Client: The target is a Mov34/MPN/PAD-1 family protein from Alicyclobacillus herbarius: MSSESPVWWNPRVEKECMRWADACLPNEAFGWIYATNHDKAVFSPFPVTATPYGFTVNPQDLVDWAYKSDGLGRVLATFHTHPLSGASFSTSDLTLAAWAEWHVLFVRAGDEWDVRFGRSIKTTKAASKR

The starting minibinder is: MREREREEKKAQALFLLRLLLASIKNYPITREVFLRILRYIRRVARRFGIRDVEEKVDERLDSATDDEERKEVIRELIREILER

In silico complex, binder last:
Amino acid sequence: MSSESPVWWNPRVEKECMRWADACLPNEAFGWIYATNHDKAVFSPFPVTATPYGFTVNPQDLVDWAYKSDGLGRVLATFHTHPLSGASFSTSDLTLAAWAEWHVLFVRAGDEWDVRFGRSIKTTKAASKR
Amino acid sequence: MREREREEKKAQALFLLRLLLASIKNYPITREVFLRILRYIRRVARRFGIRDVEEKVDERLDSATDDEERKEVIRELIREILER
Repeated sequence: MSSESPVWWNPRVEKECMRWADACLPNEAFGWIYATNHDKAVFSPFPVTATPYGFTVNPQDLVDWAYKSDGLGRVLATFHTHPLSGASFSTSDLTLAAWAEWHVLFVRAGDEWDVRFGRSIKTTKAASKR
Repeated sequence: MREREREEKKAQALFLLRLLLASIKNYPITREVFLRILRYIRRVARRFGIRDVEEKVDERLDSATDDEERKEVIRELIREILER
């Protein structure tokens, strides 16, 4: 299976995600992973209205972020956590992740985070010959 | 190079518009937030050269008087961009 992890995933990015995930406990956390001009992955935390079972994005915060993010590089992935709700992406989660190539999910297991990677089901034009 | 950056910025803008469309379901939209959202939609329309949507934004800035009407305007404008 070729879905182990994205090539840009490394211990530094994981540590950044983990720090944010821990800071948001017991609630879900959300954020973005970007590629800089030097192909370096950087995590950007995004505060949301959350419970241990889900989150919603405030449109005011989103539009403020959208305006400020104009100078950021390419979005590599969305990131969020399931402190209580298990390994599956909800349909709402999939809508939020629809345009990012990768989705990173941290699932709480005891006192640790298990990392899961999803890839967009959106196929490239070249890949959809079937 | 500039074409790839434009494509990446376009993809990011479309993603943010889809997320914005989903986010308004759960929150009341005040006049101040409405105007900020419409300005962002106008910025995206201008970037993509979609002049009819840009003009519609300007026409709709003063037209919505309550939460549901504001949401309807936002949904309409976003969908017009997404369907291009």

Consultant: Every structure and outcome here comes from computer prediction, not from measurement.

Client: Is the Q12N+V33T+R36S mutant an improvement or a regression on the starting binder?

Consultant: A predicted improvement, so it becomes the reference. On the binder's first helix, Gln12 hydrogen-bonds to the target's Ser69; the shorter Asn12 instead bonds to the backbone of Gly73 and Val75 and rests against Arg74. On the second helix, Thr33 adds a hydrogen bond to the target's Gln60, while Ser36 gives up a salt bridge to Asp64. The new hydrogen bonds may outweigh that loss.

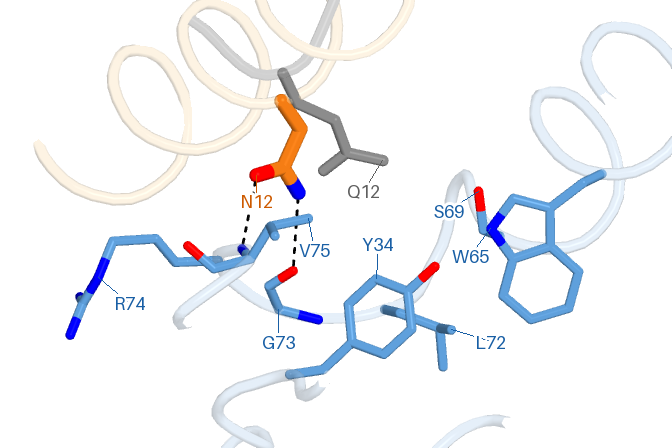
Q12N near the target's Ser69, Gly73, Arg74 and Val75, with the old side chain gray, the new one orange and target residues blue. Here and below, any dashes link polar atoms that lie close in one sampled model; the text follows the consensus of the predictions, so the two can differ.

Client: Would N12E+R18F+Y27Q tighten or loosen the grip?

Consultant: Loosen it, by prediction. Glu12 loses both backbone bonds. In the binder's loop, Tyr27 lies across the target's Thr56 through Pro59 and hydrogen-bonds to Thr49 and Thr56; Gln27 keeps just Pro59 and a bond to Val57's backbone. Phe18, like the arginine, leans on the target's Trp99.

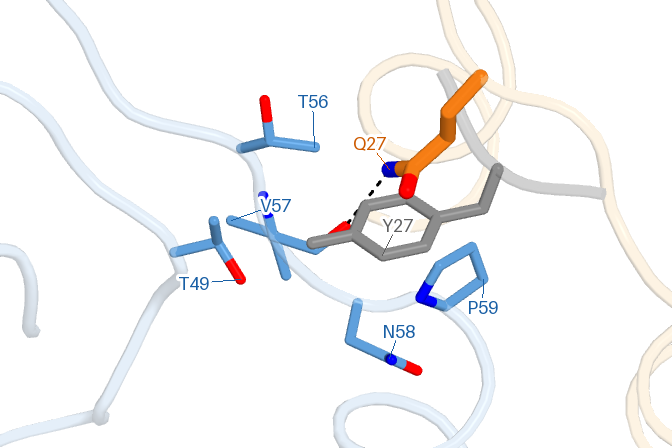
Y27Q beside the target's Thr49 and Thr56 through Pro59.

Client: Does N12D+R39F+R47Q compromise recognition?

Consultant: Yes, in the model. Asp12 keeps the bond to the target's Val75 but not Gly73, perhaps because a carboxylate cannot donate hydrogen bonds as an amide can. Gln47 drops a salt bridge to the target's Asp70, and binder position 39 only grazes Tyr67 either way.

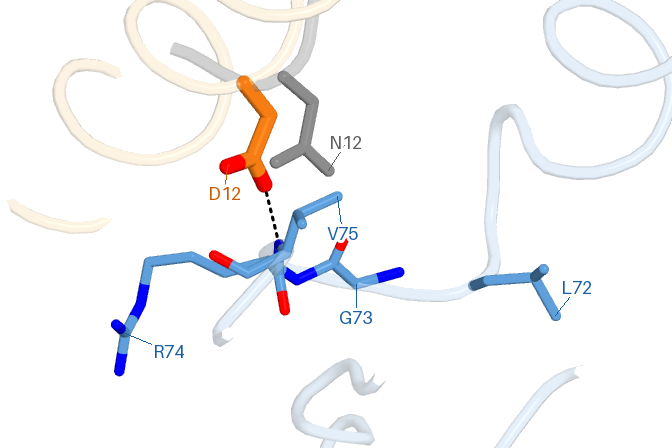
N12D beside the target's Gly73, Arg74 and Val75.

Client: Is F15I+L16I+T30D an upgrade?

Consultant: Yes, a predicted upgrade, and the new reference. Ile15 retains the target's Val75, Trp99 and Ala100, trading Thr78 for Trp32. Ile16 adds Trp32 and Leu62 to leucine's contact with Ala66. Branched aliphatic side chains seem to fit this hydrophobic patch, though their separate effects are unknown. Binder loop position 30 stays clear of the target.

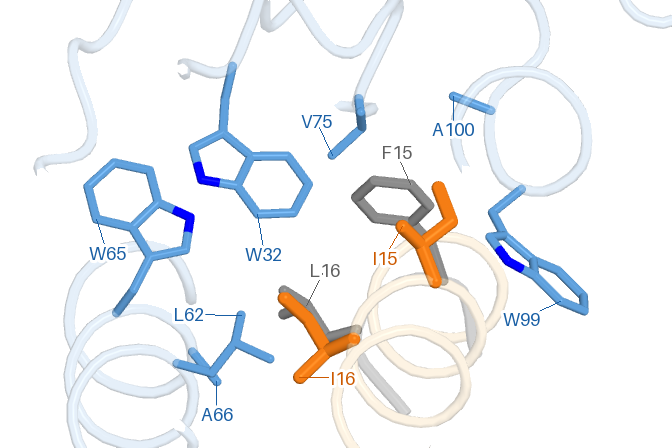
F15I and L16I among the target's Trp32, Leu62, Ala66, Val75 and Trp99.

Client: Is binding impaired by L19A+T33E?

Consultant: Not at all; predicted binding is enhanced, and this becomes the reference. Leu19 touches the target's Trp32 and Leu62, whereas Ala19 touches Leu62 and Trp99, and the binder's Arg18 gains a hydrogen bond to Trp99's backbone. A smaller side chain may let the helix settle closer. Glu33 largely withdraws from the target's Gln60.

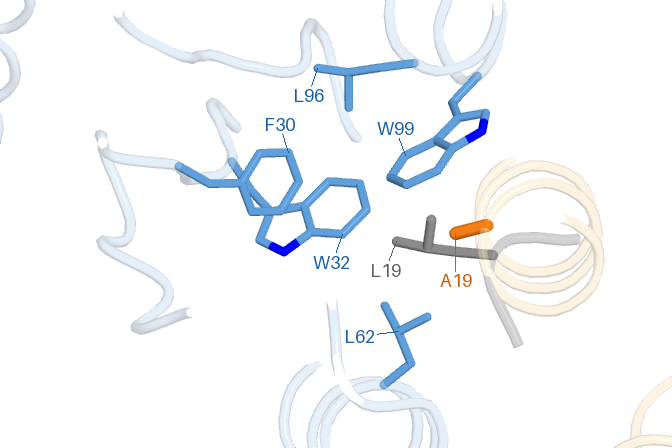
L19A near the target's Trp32, Leu62 and Trp99.

Client: Is A11N+A19N an upgrade or a downgrade?

Consultant: A computed downgrade. Asn19 keeps the target's Leu62 but loses Trp99, and a polar amide probably sits poorly in such oily surroundings. Binder position 11 makes no lasting contact before or after.

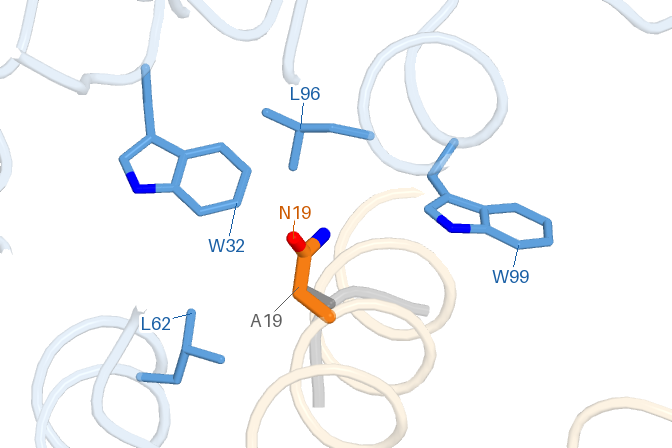
A19N near the target's Leu62 and Trp99.

Client: Does N12E+I16Y+R39E improve on the reference or regress?

Consultant: It regresses sharply in the prediction. Glu12 again forfeits the backbone bonds, although Tyr16 preserves isoleucine's packing and adds hydrogen bonds to the target's Tyr34 and Ser69. Glu39 remains peripheral. The binder's Arg18 stops packing against Trp99 and its Arg43 loses a salt bridge to Asp70, so the tyrosine's bulk may be shifting the fit.

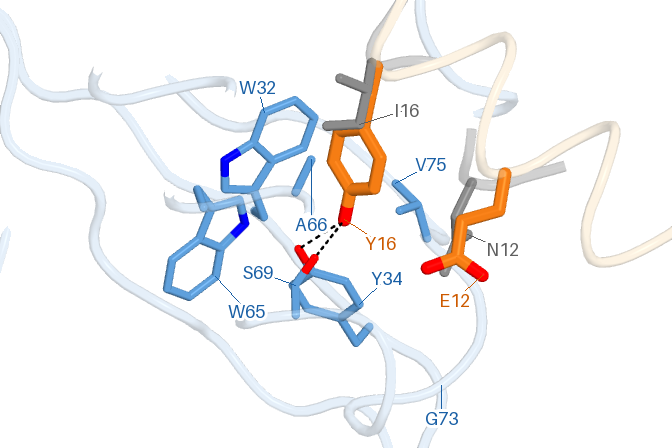
I16Y and N12E near the target's Trp32, Tyr34, Trp65, Ser69 and Gly73.

Client: Would K9L+N12D+A22V make the grip tighter or looser?

Consultant: Looser, the model suggests. Asp12 once more misses the target's Gly73. Val22 touches the target's Trp99 as alanine does, but the binder's Arg18 loses both its packing and its hydrogen bond there, possibly through crowding. Binder position 9 only brushes the surface.

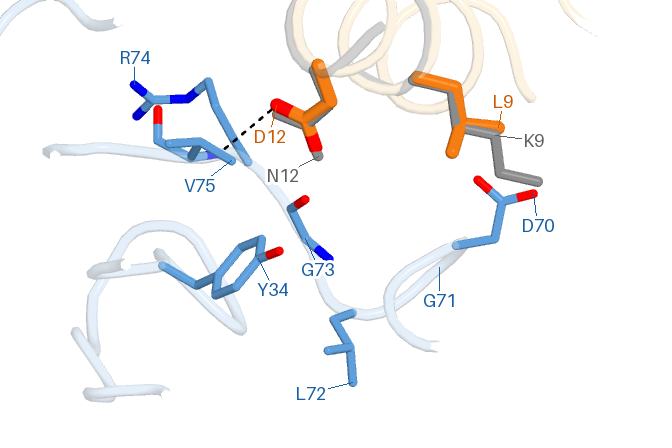
N12D and K9L near the target's Asp70 through Val75.

Client: Does recognition suffer with L20F+I29H+E33M?

Consultant: Yes, predicted recognition suffers badly. Phe20 keeps the target's Leu62 and Val63 but leaves Pro59, His29 hardly reaches that proline, and the binder's Ser23 and Ile24 lose it too. Met33 picks it up, apparently without compensating. The proline ring seems to need a snug aliphatic cradle.

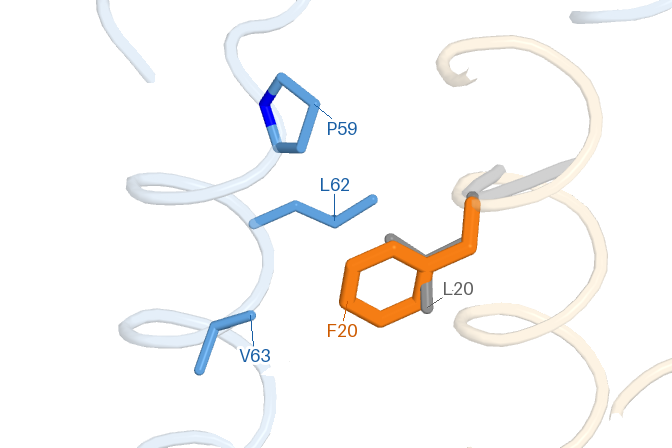
L20F beside the target's Pro59, Leu62 and Val63.

Client: Is N26K+F48H an upgrade?

Consultant: No, more of a predicted sidegrade, so the reference stands. Lys26 rests on the target's Thr56 just as asparagine does, and binder position 48 stays off the interface. A new contact between the binder's Arg4 and the target's His38 brings no evident benefit.

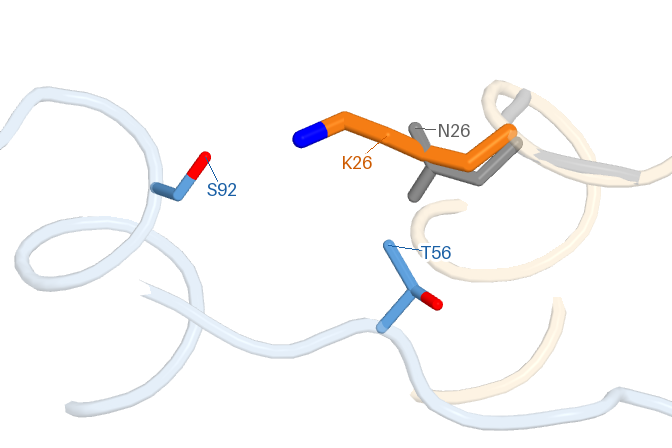
N26K with the target's Thr56 and Ser92.

Client: Does A11E+S23L+R84M impair binding?

Consultant: Yes, binding is expected to weaken. Leu23 adds the target's Leu62 and Trp99 to serine's Val57 and Pro59, but the binder's Arg18, Ala19 and Ile24 each lose a packing contact. The larger residue may displace its neighbors. Glu11 only skims the target's Arg74, and the terminal Met84 makes no lasting contact.

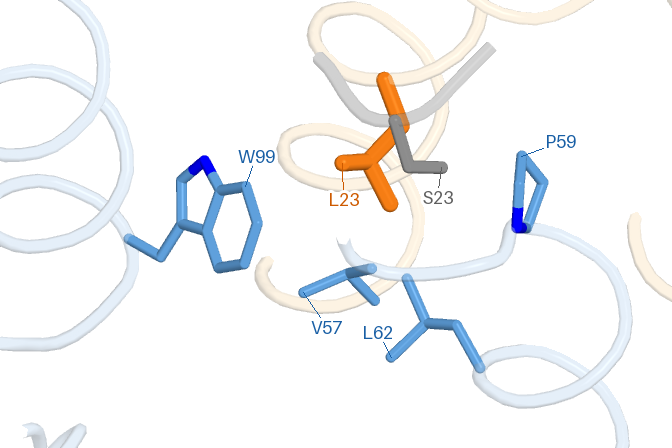
S23L among the target's Val57, Pro59, Leu62 and Trp99.

Client: For binding, is N12M+R47F an upgrade or a downgrade?

Consultant: A large predicted downgrade. Met12 lies against the target's Trp65, Ser69 and Val75, but cannot reproduce asparagine's backbone bonds. Phe47 abandons the target's Asp70, and the binder's Arg18 lets go of Trp99. A new salt bridge from the binder's Glu8 to Arg74 does not rescue it.

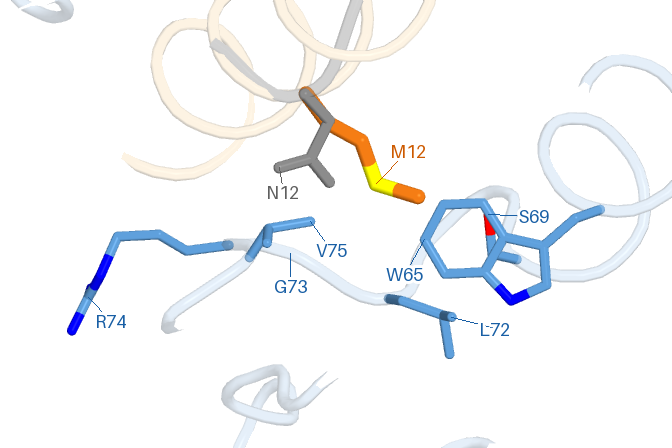
N12M near the target's Trp65, Ser69, Gly73 and Val75.

Client: Is A22I+Y27R+R47E an improvement or a regression?

Consultant: A modelled regression. Arg27 replaces the aromatic ring's broad packing with a hydrogen bond to the target's Asn58. Ile22 adds the target's Thr95, but, as with valine there, the binder's Arg18 stops packing on Trp99. Glu47 loses the bridge to Asp70.

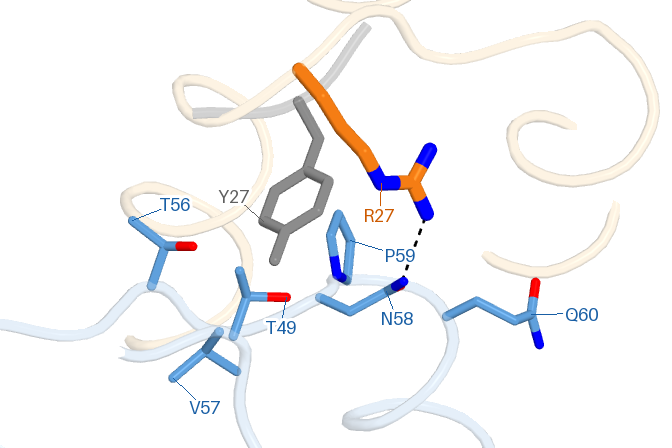
Y27R beside the target's Thr56 through Gln60.

Client: Would R18V+I24M+Y40M tighten the hold or loosen it?

Consultant: Loosen it greatly, according to the prediction. Val18 scarcely reaches the target's Trp99 and cannot make arginine's hydrogen bond. Met24 slips off Pro59. On the binder's second helix, Met40 keeps the target's Val63 and Tyr67 but loses Ala66. Three patches erode together, so no single substitution can be blamed.

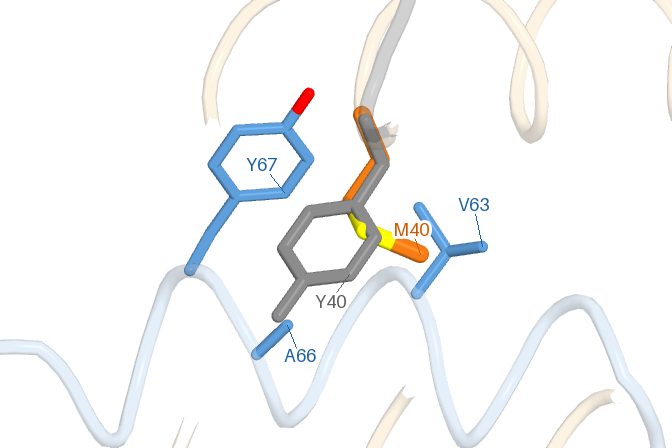
Y40M beside the target's Val63, Ala66 and Tyr67.

Client: Does S36T+R47Q compromise recognition?

Consultant: No, predicted recognition is about unchanged, and the reference stays. Thr36 loses serine's hydrogen bond to the target's Gln60, while the binder's Glu33 gains one through the backbone. Gln47 again loses Asp70, suggesting that this bridge is dispensable and that earlier mutants lacking it suffer mainly from their other substitutions.

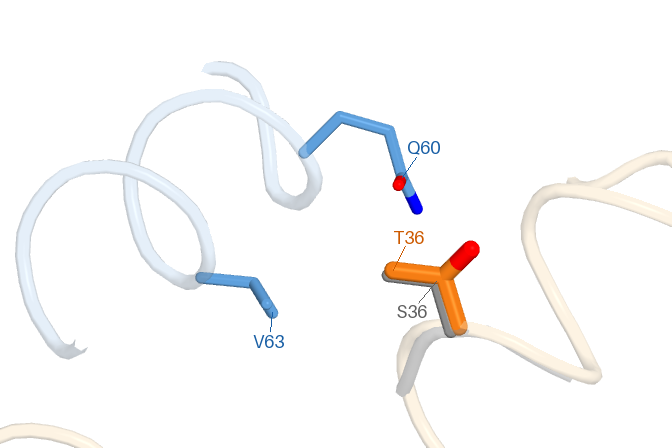
S36T near the target's Gln60 and Val63.

Client: Is I29W+R84Y an upgrade?

Consultant: No, a predicted downgrade. Trp29 still touches the target's Pro59, but the binder's Ser23 no longer does, perhaps because the bulky indole disturbs the cradle. Binder position 84 remains out of contact.

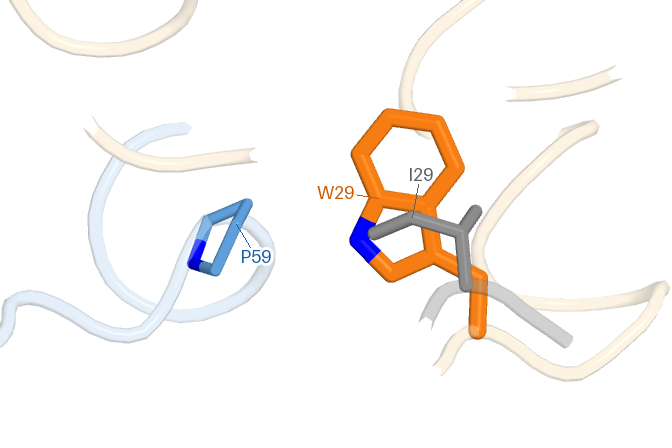
I29W beside the target's Pro59.

Client: Which design is best overall?

Consultant: The reference carrying Q12N+F15I+L16I+L19A+T30D+V33E+R36S, predicted to bind far better than the start, with a confidently modelled interface: MREREREEKKANALIILRALLASIKNYPIDREEFLSILRYIRRVARRFGIRDVEEKVDERLDSATDDEERKEVIRELIREILER

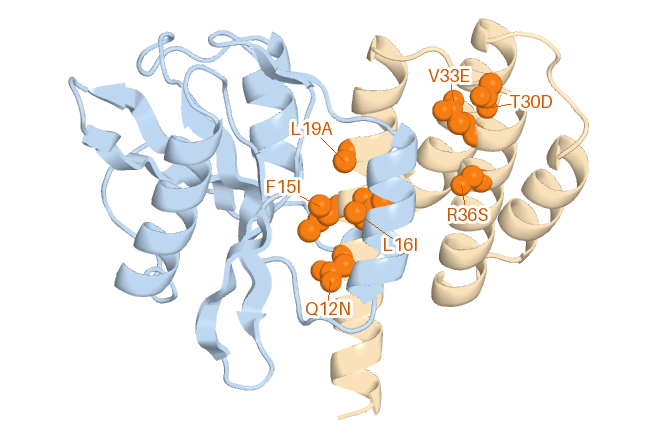
The final complex, target pale blue and binder pale orange, with side chains that differ from the start as orange spheres.

Client: What does this target want from a binder?

Consultant: Substitutions come in groups here, so individual roles are inferred. The predictions favor a short, neutral amide at binder position 12 to meet the target's Gly73 and Val75 backbone. They favor isoleucines at 15 and 16 against the target's Trp32, with Arg18 and small residues at 19 and 22 along its Trp99. Around the target's Pro59, they favor Leu20, Ile24, Ile29, a small Ser23 and the broad ring of Tyr27. On the second helix, Tyr40 and Arg43 are worth keeping against the target's Val63, Tyr67 and Asp70, while binder positions 26, 36 and 47 appear more tolerant.

They disfavor acidic or long hydrophobic side chains at 12, asparagine at 19, flexible polar replacements for Tyr27, and extra bulk at 16, 20, 22, 23 or 29, where enlargement repeatedly coincides with lost contacts nearby.